# Substitutions in a minibinder against 8-oxo-dGTP diphosphatase

The target was 8-oxo-dGTP diphosphatase: MARWEPVQTERASESEQTERRDPKVVVGAAIIADGRVLACARSAPPEVAGMWEFPGGKVEPGESETAALVRECAEELAVRVEIGDRVGRNVRMAHGRSVLKVYAARLLHGDRPKALEHSALRWLSAAELDTVTWLPADAPIVAALRPLLLAD

The starting minibinder was: DDDDDDDDDDAEERIVELIEAIIQMAGSGPENASALLQILRMLEIFAEGSDEEFRAEIKAYFAFIRMMLRRYEEARRRQQ

Predicted complex (target, then binder):
Amino acid sequence: MARWEPVQTERASESEQTERRDPKVVVGAAIIADGRVLACARSAPPEVAGMWEFPGGKVEPGESETAALVRECAEELAVRVEIGDRVGRNVRMAHGRSVLKVYAARLLHGDRPKALEHSALRWLSAAELDTVTWLPADAPIVAALRPLLLAD
Amino acid sequence: DDDDDDDDDDAEERIVELIEAIIQMAGSGPENASALLQILRMLEIFAEGSDEEFRAEIKAYFAFIRMMLRRYEEARRRQQ
């Protein structure tokens, strides 16, 4: 998924003639249920395999951030979600080419997540957030999320 | 004596940019490892006065670099 890329910039430079636009937006869903948040383990690439993230992906042309989250949660987890408020601040990624924006989300219709693209899923309480290794871009969001999980 | 400067945000962004560049250099081998960990230790001390989000980001970079070094060491052991 597009949350982490190796720091190898040479191949991207040839397409940079159009780079003067805003950074590409990557959205993530902090799906919360029963005081726990869903964490998803990356399966690829090898450099980040076993590190954990919020599910999500790039916003496509003509797509709103909310629509992208609903689509990505359906594709990655087979769940329908209602999107809530932002969690944490924007987190810069990929040498400034992308920005991560994370939203709180709730499961609809009693849906249960399935790991369609990730190697594992875990529901983590506030006390359990540090039992997994988060990707660097997701870690500040986890810090912002902790008090929200404690407040119930 | 100007307390409302937003230079902390600019400094944090430059620090993250530096870390990303060092990780790119370390990806070619472990000889940068002790210097990188020393720089990250200094940044971790600096970050103690910063907000929780930046401290978490720095700690996550530490964990990532430690994982990279462990994987290099494991690969070396298999060649022996």

All structures and effects on binding here were computed predictions, not measurements.

## Design 1: E12D, E13L, Y61I

When E12D, E13L and Y61I were introduced, the predicted complex was weaker than with the starting design, the first incumbent. In the binder's helix 1, E12 had made no stable contact and E13 had only grazed target R92, while Y61 in helix 3 had rested against target P136. Aromatic rings pair well with proline, so losing the tyrosine may have hurt, but the variant could not be placed reliably.

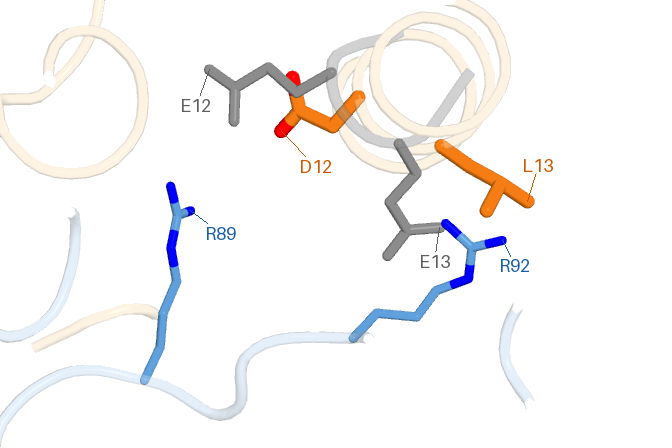
E13L and E12D overlaid on the earlier pose near target R89 and R92, with old side chains gray, new ones orange and target residues blue. Throughout, dashed lines are the polar contacts of just the one model drawn; the text follows the consensus of the predictions, so the two can differ.

## Design 2: E20N

Carrying E20N, the binder formed a weaker predicted interaction than the incumbent. The helix 1 glutamate had only brushed target V7, A94 and H95, whereas asparagine settled against H95. The contacts did not explain the loss, though the missing charge or shorter reach may have mattered.

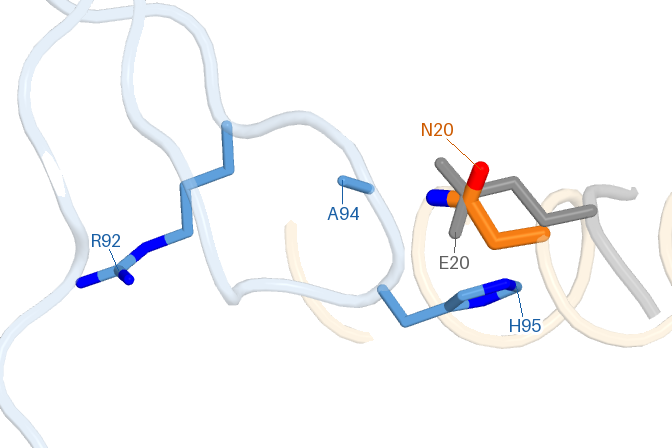
E20N beside target R92, A94 and H95.

## Design 3: R66P

The binder with R66P was predicted to fall far short of the incumbent. R66 had no lasting contact with the target, yet the variant had no dependable binding mode. Proline lacks the backbone NH that a helix needs, so it probably distorted helix 3, which carried most of the interface.

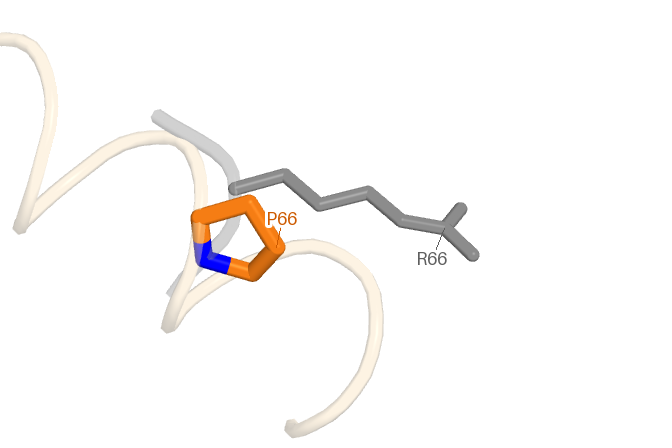
R66P, with no target residue near enough to draw.

## Design 4: G27R

The G27R variant gave a predicted affinity gain and became the incumbent. Glycine had offered the target no stable contact from helix 1. Arginine lay against target P6, hydrogen-bonded to the backbone of V7 and formed a salt bridge with E47, which binder F64 now also touched. A long, positive side chain apparently suited the gap to this acidic loop residue.

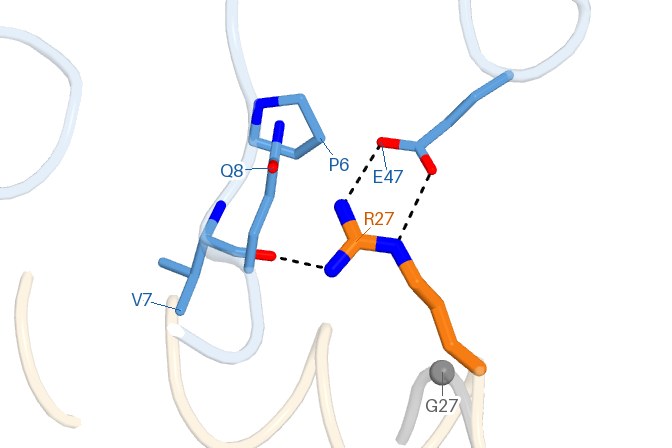
G27R with target P6, V7, Q8 and E47.

## Design 5: E52S, A56T, E57Y, Y61F

When E52S, A56T, E57Y and Y61F went in, the modelled complex was much weaker. The original helix 3 residues had covered target A143, A139, P140 and P136, respectively, and E57 had also paired with target R89. No reliable placement emerged. Lost charge and added bulk against this small-residue surface were both plausible causes.

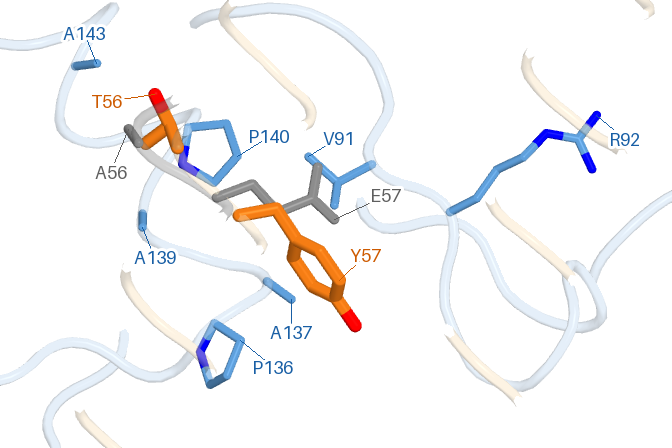
E57Y and A56T near target R92, P136, A139, P140 and A143.

## Design 6: R27L, F54L, A60P

Carrying R27L, F54L and A60P, the binder was predicted to bind far more weakly than the incumbent, and its position was uncertain. Leucine could not reproduce R27's salt bridge to target E47, and proline risked bending helix 3 where A60 had met target P136. Binder F54 had only skimmed target R89.

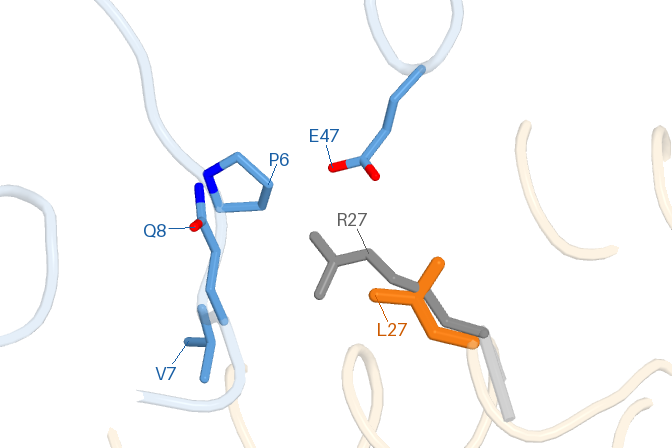
R27L overlaid on the earlier pose, with target P6, V7, Q8 and E47.

## Design 7: R27Q, E52D, E53Q, A63P

The binder with R27Q, E52D, E53Q and A63P badly underperformed the incumbent in prediction, with no convincing complex. The glutamines removed the charges behind two salt bridges, binder R27 to target E47 and binder E53 to target R89. E52D shortened a side chain lying on target A143, and A63P put proline into helix 3 near target T133. Any of these could have contributed.

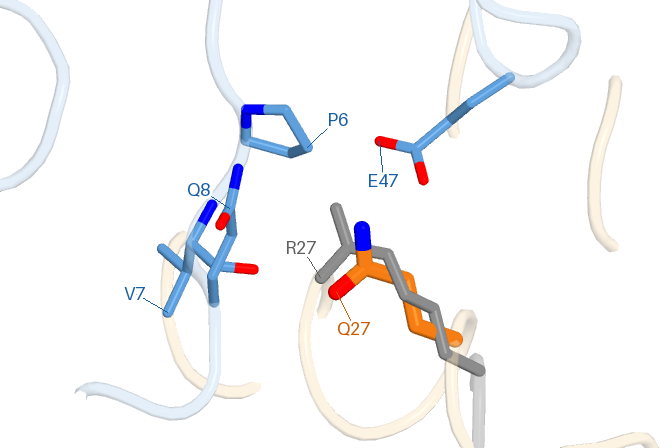
R27Q overlaid on the earlier pose, with target P6, V7, Q8 and E47.

## Design 8: E20N, S34A, M67V, Q79A

The E20N, S34A, M67V and Q79A variant showed a large predicted affinity loss. In the incumbent, E20 lay against target V7 and H95 and hydrogen-bonded to the histidine, which asparagine hardly reached. Valine lost the contact that binder M67 had made with target M51. Binder positions 34 and 79 had no stable contacts before or after, making the other two substitutions the likelier causes.

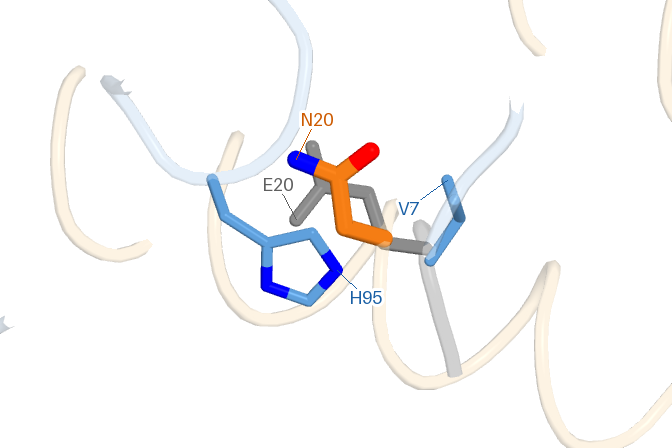
E20N with target V7 and H95.

## Design 9: E20D

When E20D was introduced, the predicted complex was weaker. Aspartate kept the charge but only grazed target A94 and H95, giving up the hydrogen bond and the contact with V7. Being one methylene shorter seemed costly in this background, even though binder F64 picked up target P136.

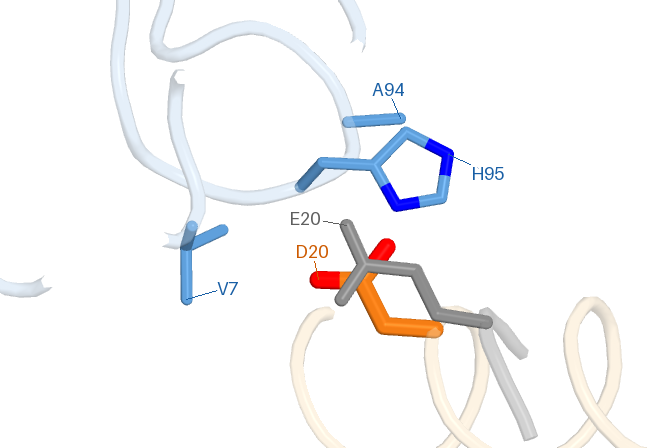
E20D with target V7, A94 and H95.

## Design 10: E20H, E57I, M67S, R71Y

Carrying E20H, E57I, M67S and R71Y, the binder formed a far weaker modelled interaction than the incumbent. The replaced residues had spanned the site: E20 at target H95, E57 at target R89 and P140, M67 at target M51, and R71 at the backbone of target P46, E47 and A49. With no trustworthy complex, the damage could not be apportioned.

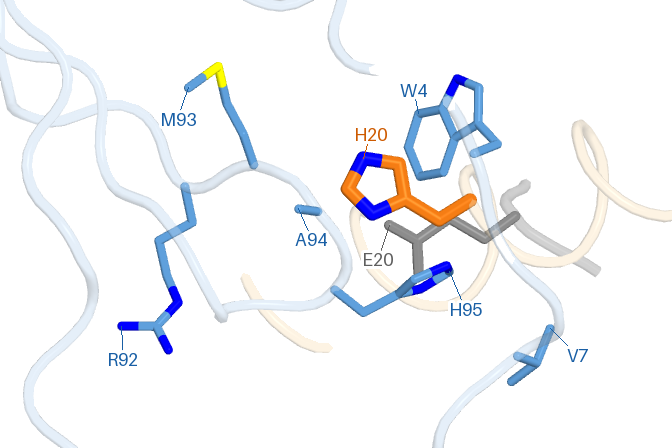
E20H near target W4, V7, R92, A94 and H95.

## Design 11: E20D, E57A, Y61H, R71K

The binder with E20D, E57A, Y61H and R71K was predicted to trail the incumbent by a wide margin, and its new contacts were uncertain. E20D had already hurt alone. Alanine could not pair with target R89, histidine offered target P136 a smaller ring, and lysine had fewer hydrogen-bond donors than arginine for the target's P46 loop.

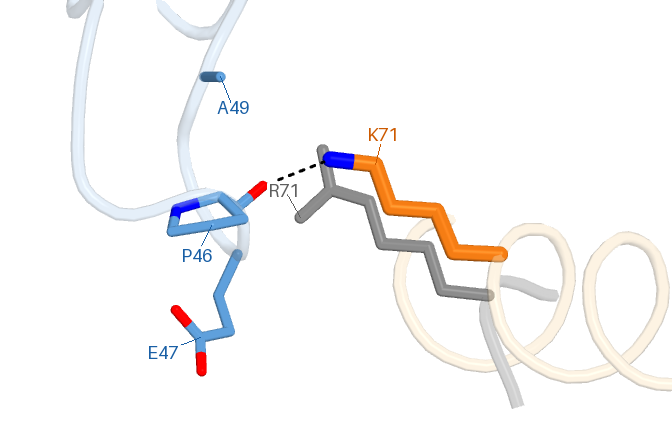
R71K with target P46, E47 and A49.

## Design 12: E20K, E52N, A60S, A63I

The E20K, E52N, A60S and A63I variant produced a large predicted affinity loss and no well-defined binding mode. It reversed the charge facing target H95, neutralized the residue on A143, and added a hydroxyl against P136 and bulk near T133. The charge reversal was a reasonable suspect but was never tested alone.

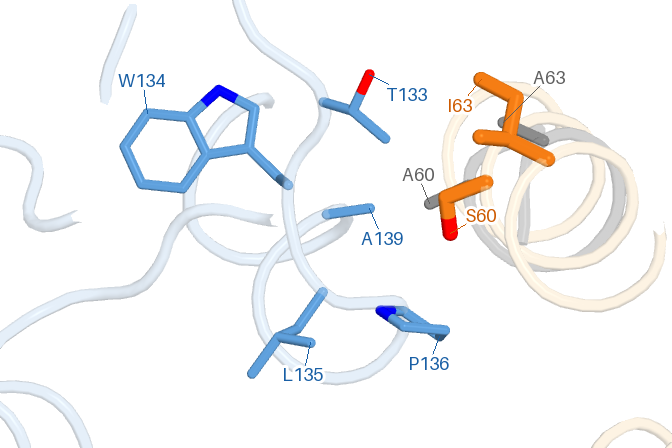
A60S and A63I near target T133, W134, L135, P136 and A139.

## Design 13: R71Y

When R71Y was introduced, the predicted complex was about as tight as before, and the incumbent stayed. Arginine's hydrogen bonds to the backbone of target P46, E47 and A49 gave way to a tyrosine resting on P46. Binder Y72 gained a hydrogen bond to target E47, and binder F64 traded target E47 for P136. The new contacts apparently offset the lost ones.

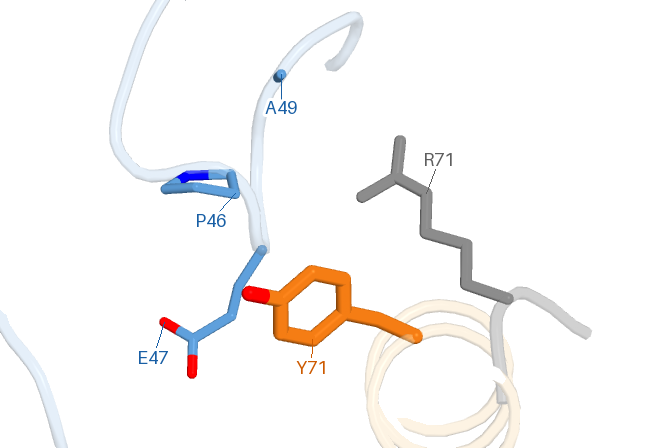
R71Y with target P46, E47 and A49.

## Design 14: F54L

Carrying F54L, the binder had a weaker computed interaction than the incumbent. Both side chains made only glancing contact with target R89, so the interface offered no explanation. The phenylalanine may have helped hold helix 3 within the binder's fold.

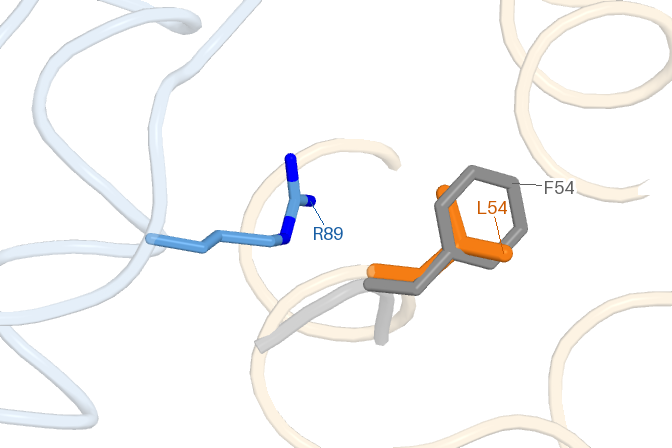
F54L near target R89.

## Design 15: E13D, V16L, F64L

The binder with E13D, V16L and F64L was predicted to outbind the incumbent and replaced it, retaining G27R. Neither helix 1 position had a stable target contact before or after. In helix 3, L64 kept the phenylalanine's contacts with target W4 and M51 but dropped E47. Leucine may have fitted this hydrophobic patch better, although indirect effects from helix 1 could not be excluded.

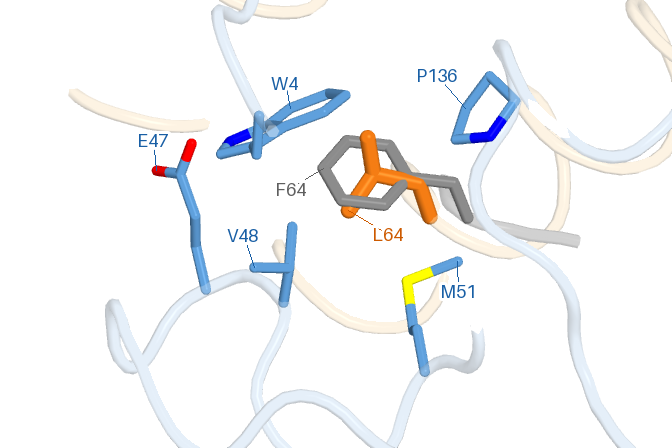
F64L with target W4, E47, V48, M51 and P136.

## Design 16: E20D

The E20D variant came out at roughly predicted parity with the new incumbent and was not kept. Aspartate lost the contact with target V7 and the hydrogen bond to H95's backbone, but still touched and hydrogen-bonded to that histidine. Keeping this bond, unlike in design 9, may have made the shorter acid tolerable.

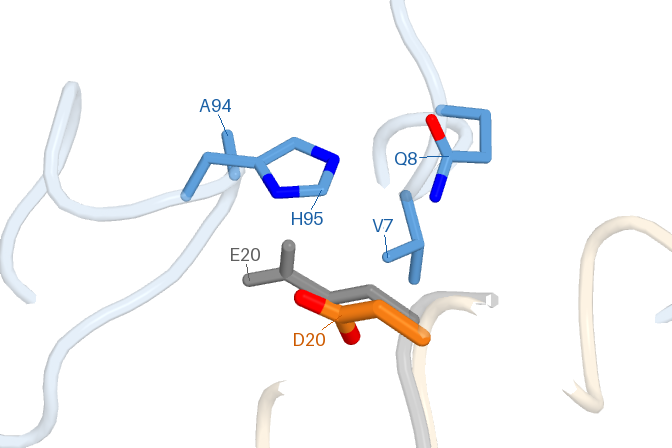
E20D with target V7, Q8, A94 and H95.

## Design 17: D7E, L16F, Y61R

When D7E, L16F and Y61R were introduced, the predicted complex was much weaker and its geometry unreliable. Binder D7, in a loop, and L16 had made no lasting target contact, while Y61 had leaned on target P136. Putting a charge against that proline may have been costly, or F16 may have crowded the binder's own helices.

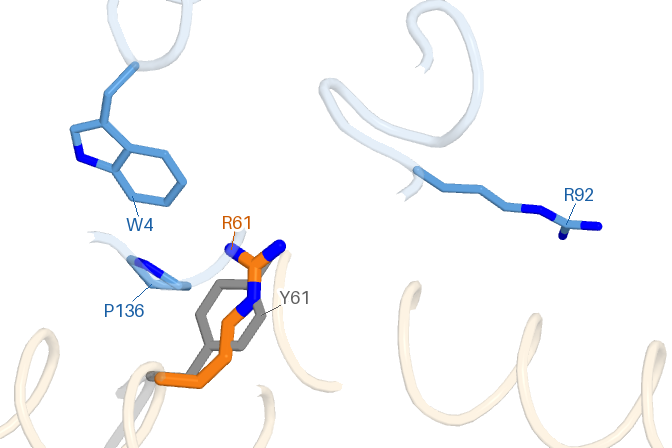
Y61R with target W4, R92 and P136.

## Design 18: D6R, D13F, E52W, R71Y

Carrying D6R, D13F, E52W and R71Y, the binder formed a far weaker predicted interaction than the incumbent. Tryptophan still touched target A143 but lost E52's salt bridge to target R146. Tyrosine exchanged a backbone hydrogen bond for packing at target P46, and binder positions 6 and 13 remained without stable contacts. Since R71Y had been neutral in an earlier background, the lost salt bridge was a plausible, unproven cause.

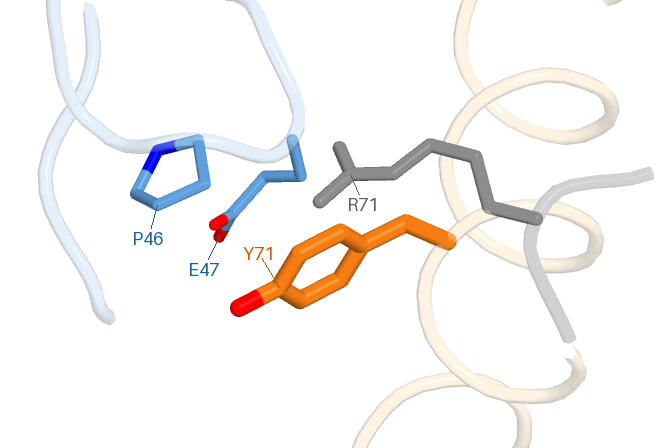
R71Y with target P46 and E47.

## Design 19: I19V, I23Q, E57Q, A63V

The binder with I19V, I23Q, E57Q and A63V was predicted to outbind the incumbent, and all four substitutions were kept. Q57 stayed on target P140 and added a hydrogen bond to the backbone of target R92, perhaps because an amide can donate where a carboxylate cannot. Binder position 19 remained out of contact, Q23 lost isoleucine's contact with target V7, and V63 only brushed target T133, as alanine had.

Elsewhere, binder E20 and E53 gained hydrogen bonds to the backbone of target A94 and R89, respectively, and binder D51 gained a salt bridge to R89. This suggested better overall seating, though no single substitution could be credited.

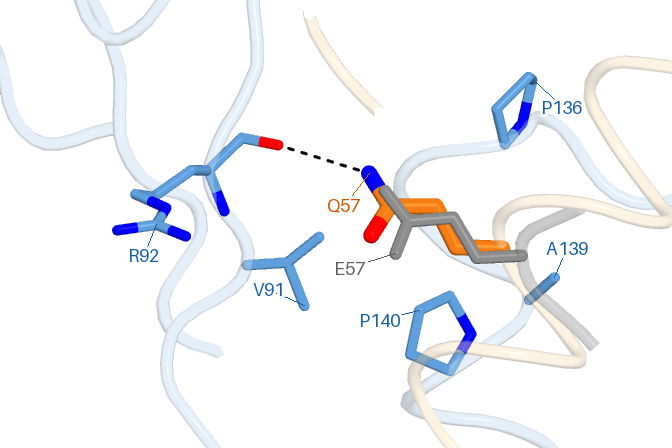
E57Q with target V91, R92, P136, A139 and P140.

## The best design and what the predictions favored

Design 19 was the best overall and was predicted to bind far better than the start. It carried E13D, V16L, I19V, I23Q, G27R, E57Q, A63V and F64L.

Its sequence was: DDDDDDDDDDAEDRILELVEAIQQMARSGPENASALLQILRMLEIFAEGSDEEFRAQIKAYFVLIRMMLRRYEEARRRQQ

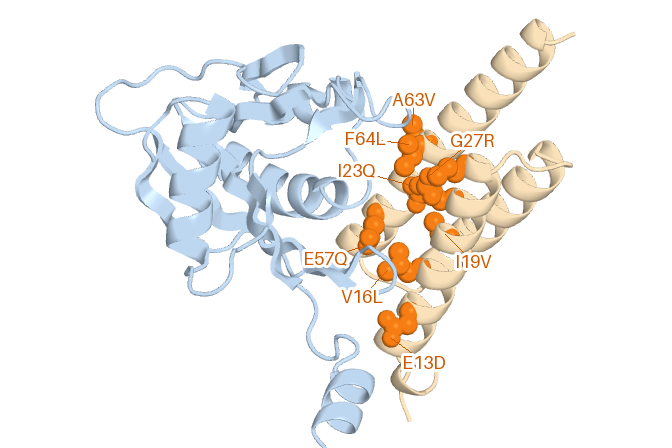
The final complex, with the target pale blue, the binder pale orange and side chains that differ from the start as orange spheres.

The predictions favored a nonpolar strip along binder helix 3: small A56 and A60 against target A139 and P136, Y61 also on P136, and L64 on target M51 and P136. Every design that replaced Y61 fared worse, though always with other substitutions present.

Around that strip, they favored complementary charges. Binder R27, facing target E47, came from the only substitution shown to help on its own. In the final model, binder E12 and D51 paired with target R89, and binder D13 with target R92. Long polar side chains reached the target's backbone: binder E20 at A94 and H95, binder E53 at R89, binder Q57 at R92, and binder R71 at P46 and E47. Tyrosine was tolerated at position 71 when tried alone, while aspartate at position 20 depended on the background.

The predictions argued against proline in helix 3, asparagine at binder position 20 and leucine in place of binder F54. Less directly, they also disfavored removing the charges of binder R27, E52 and E53.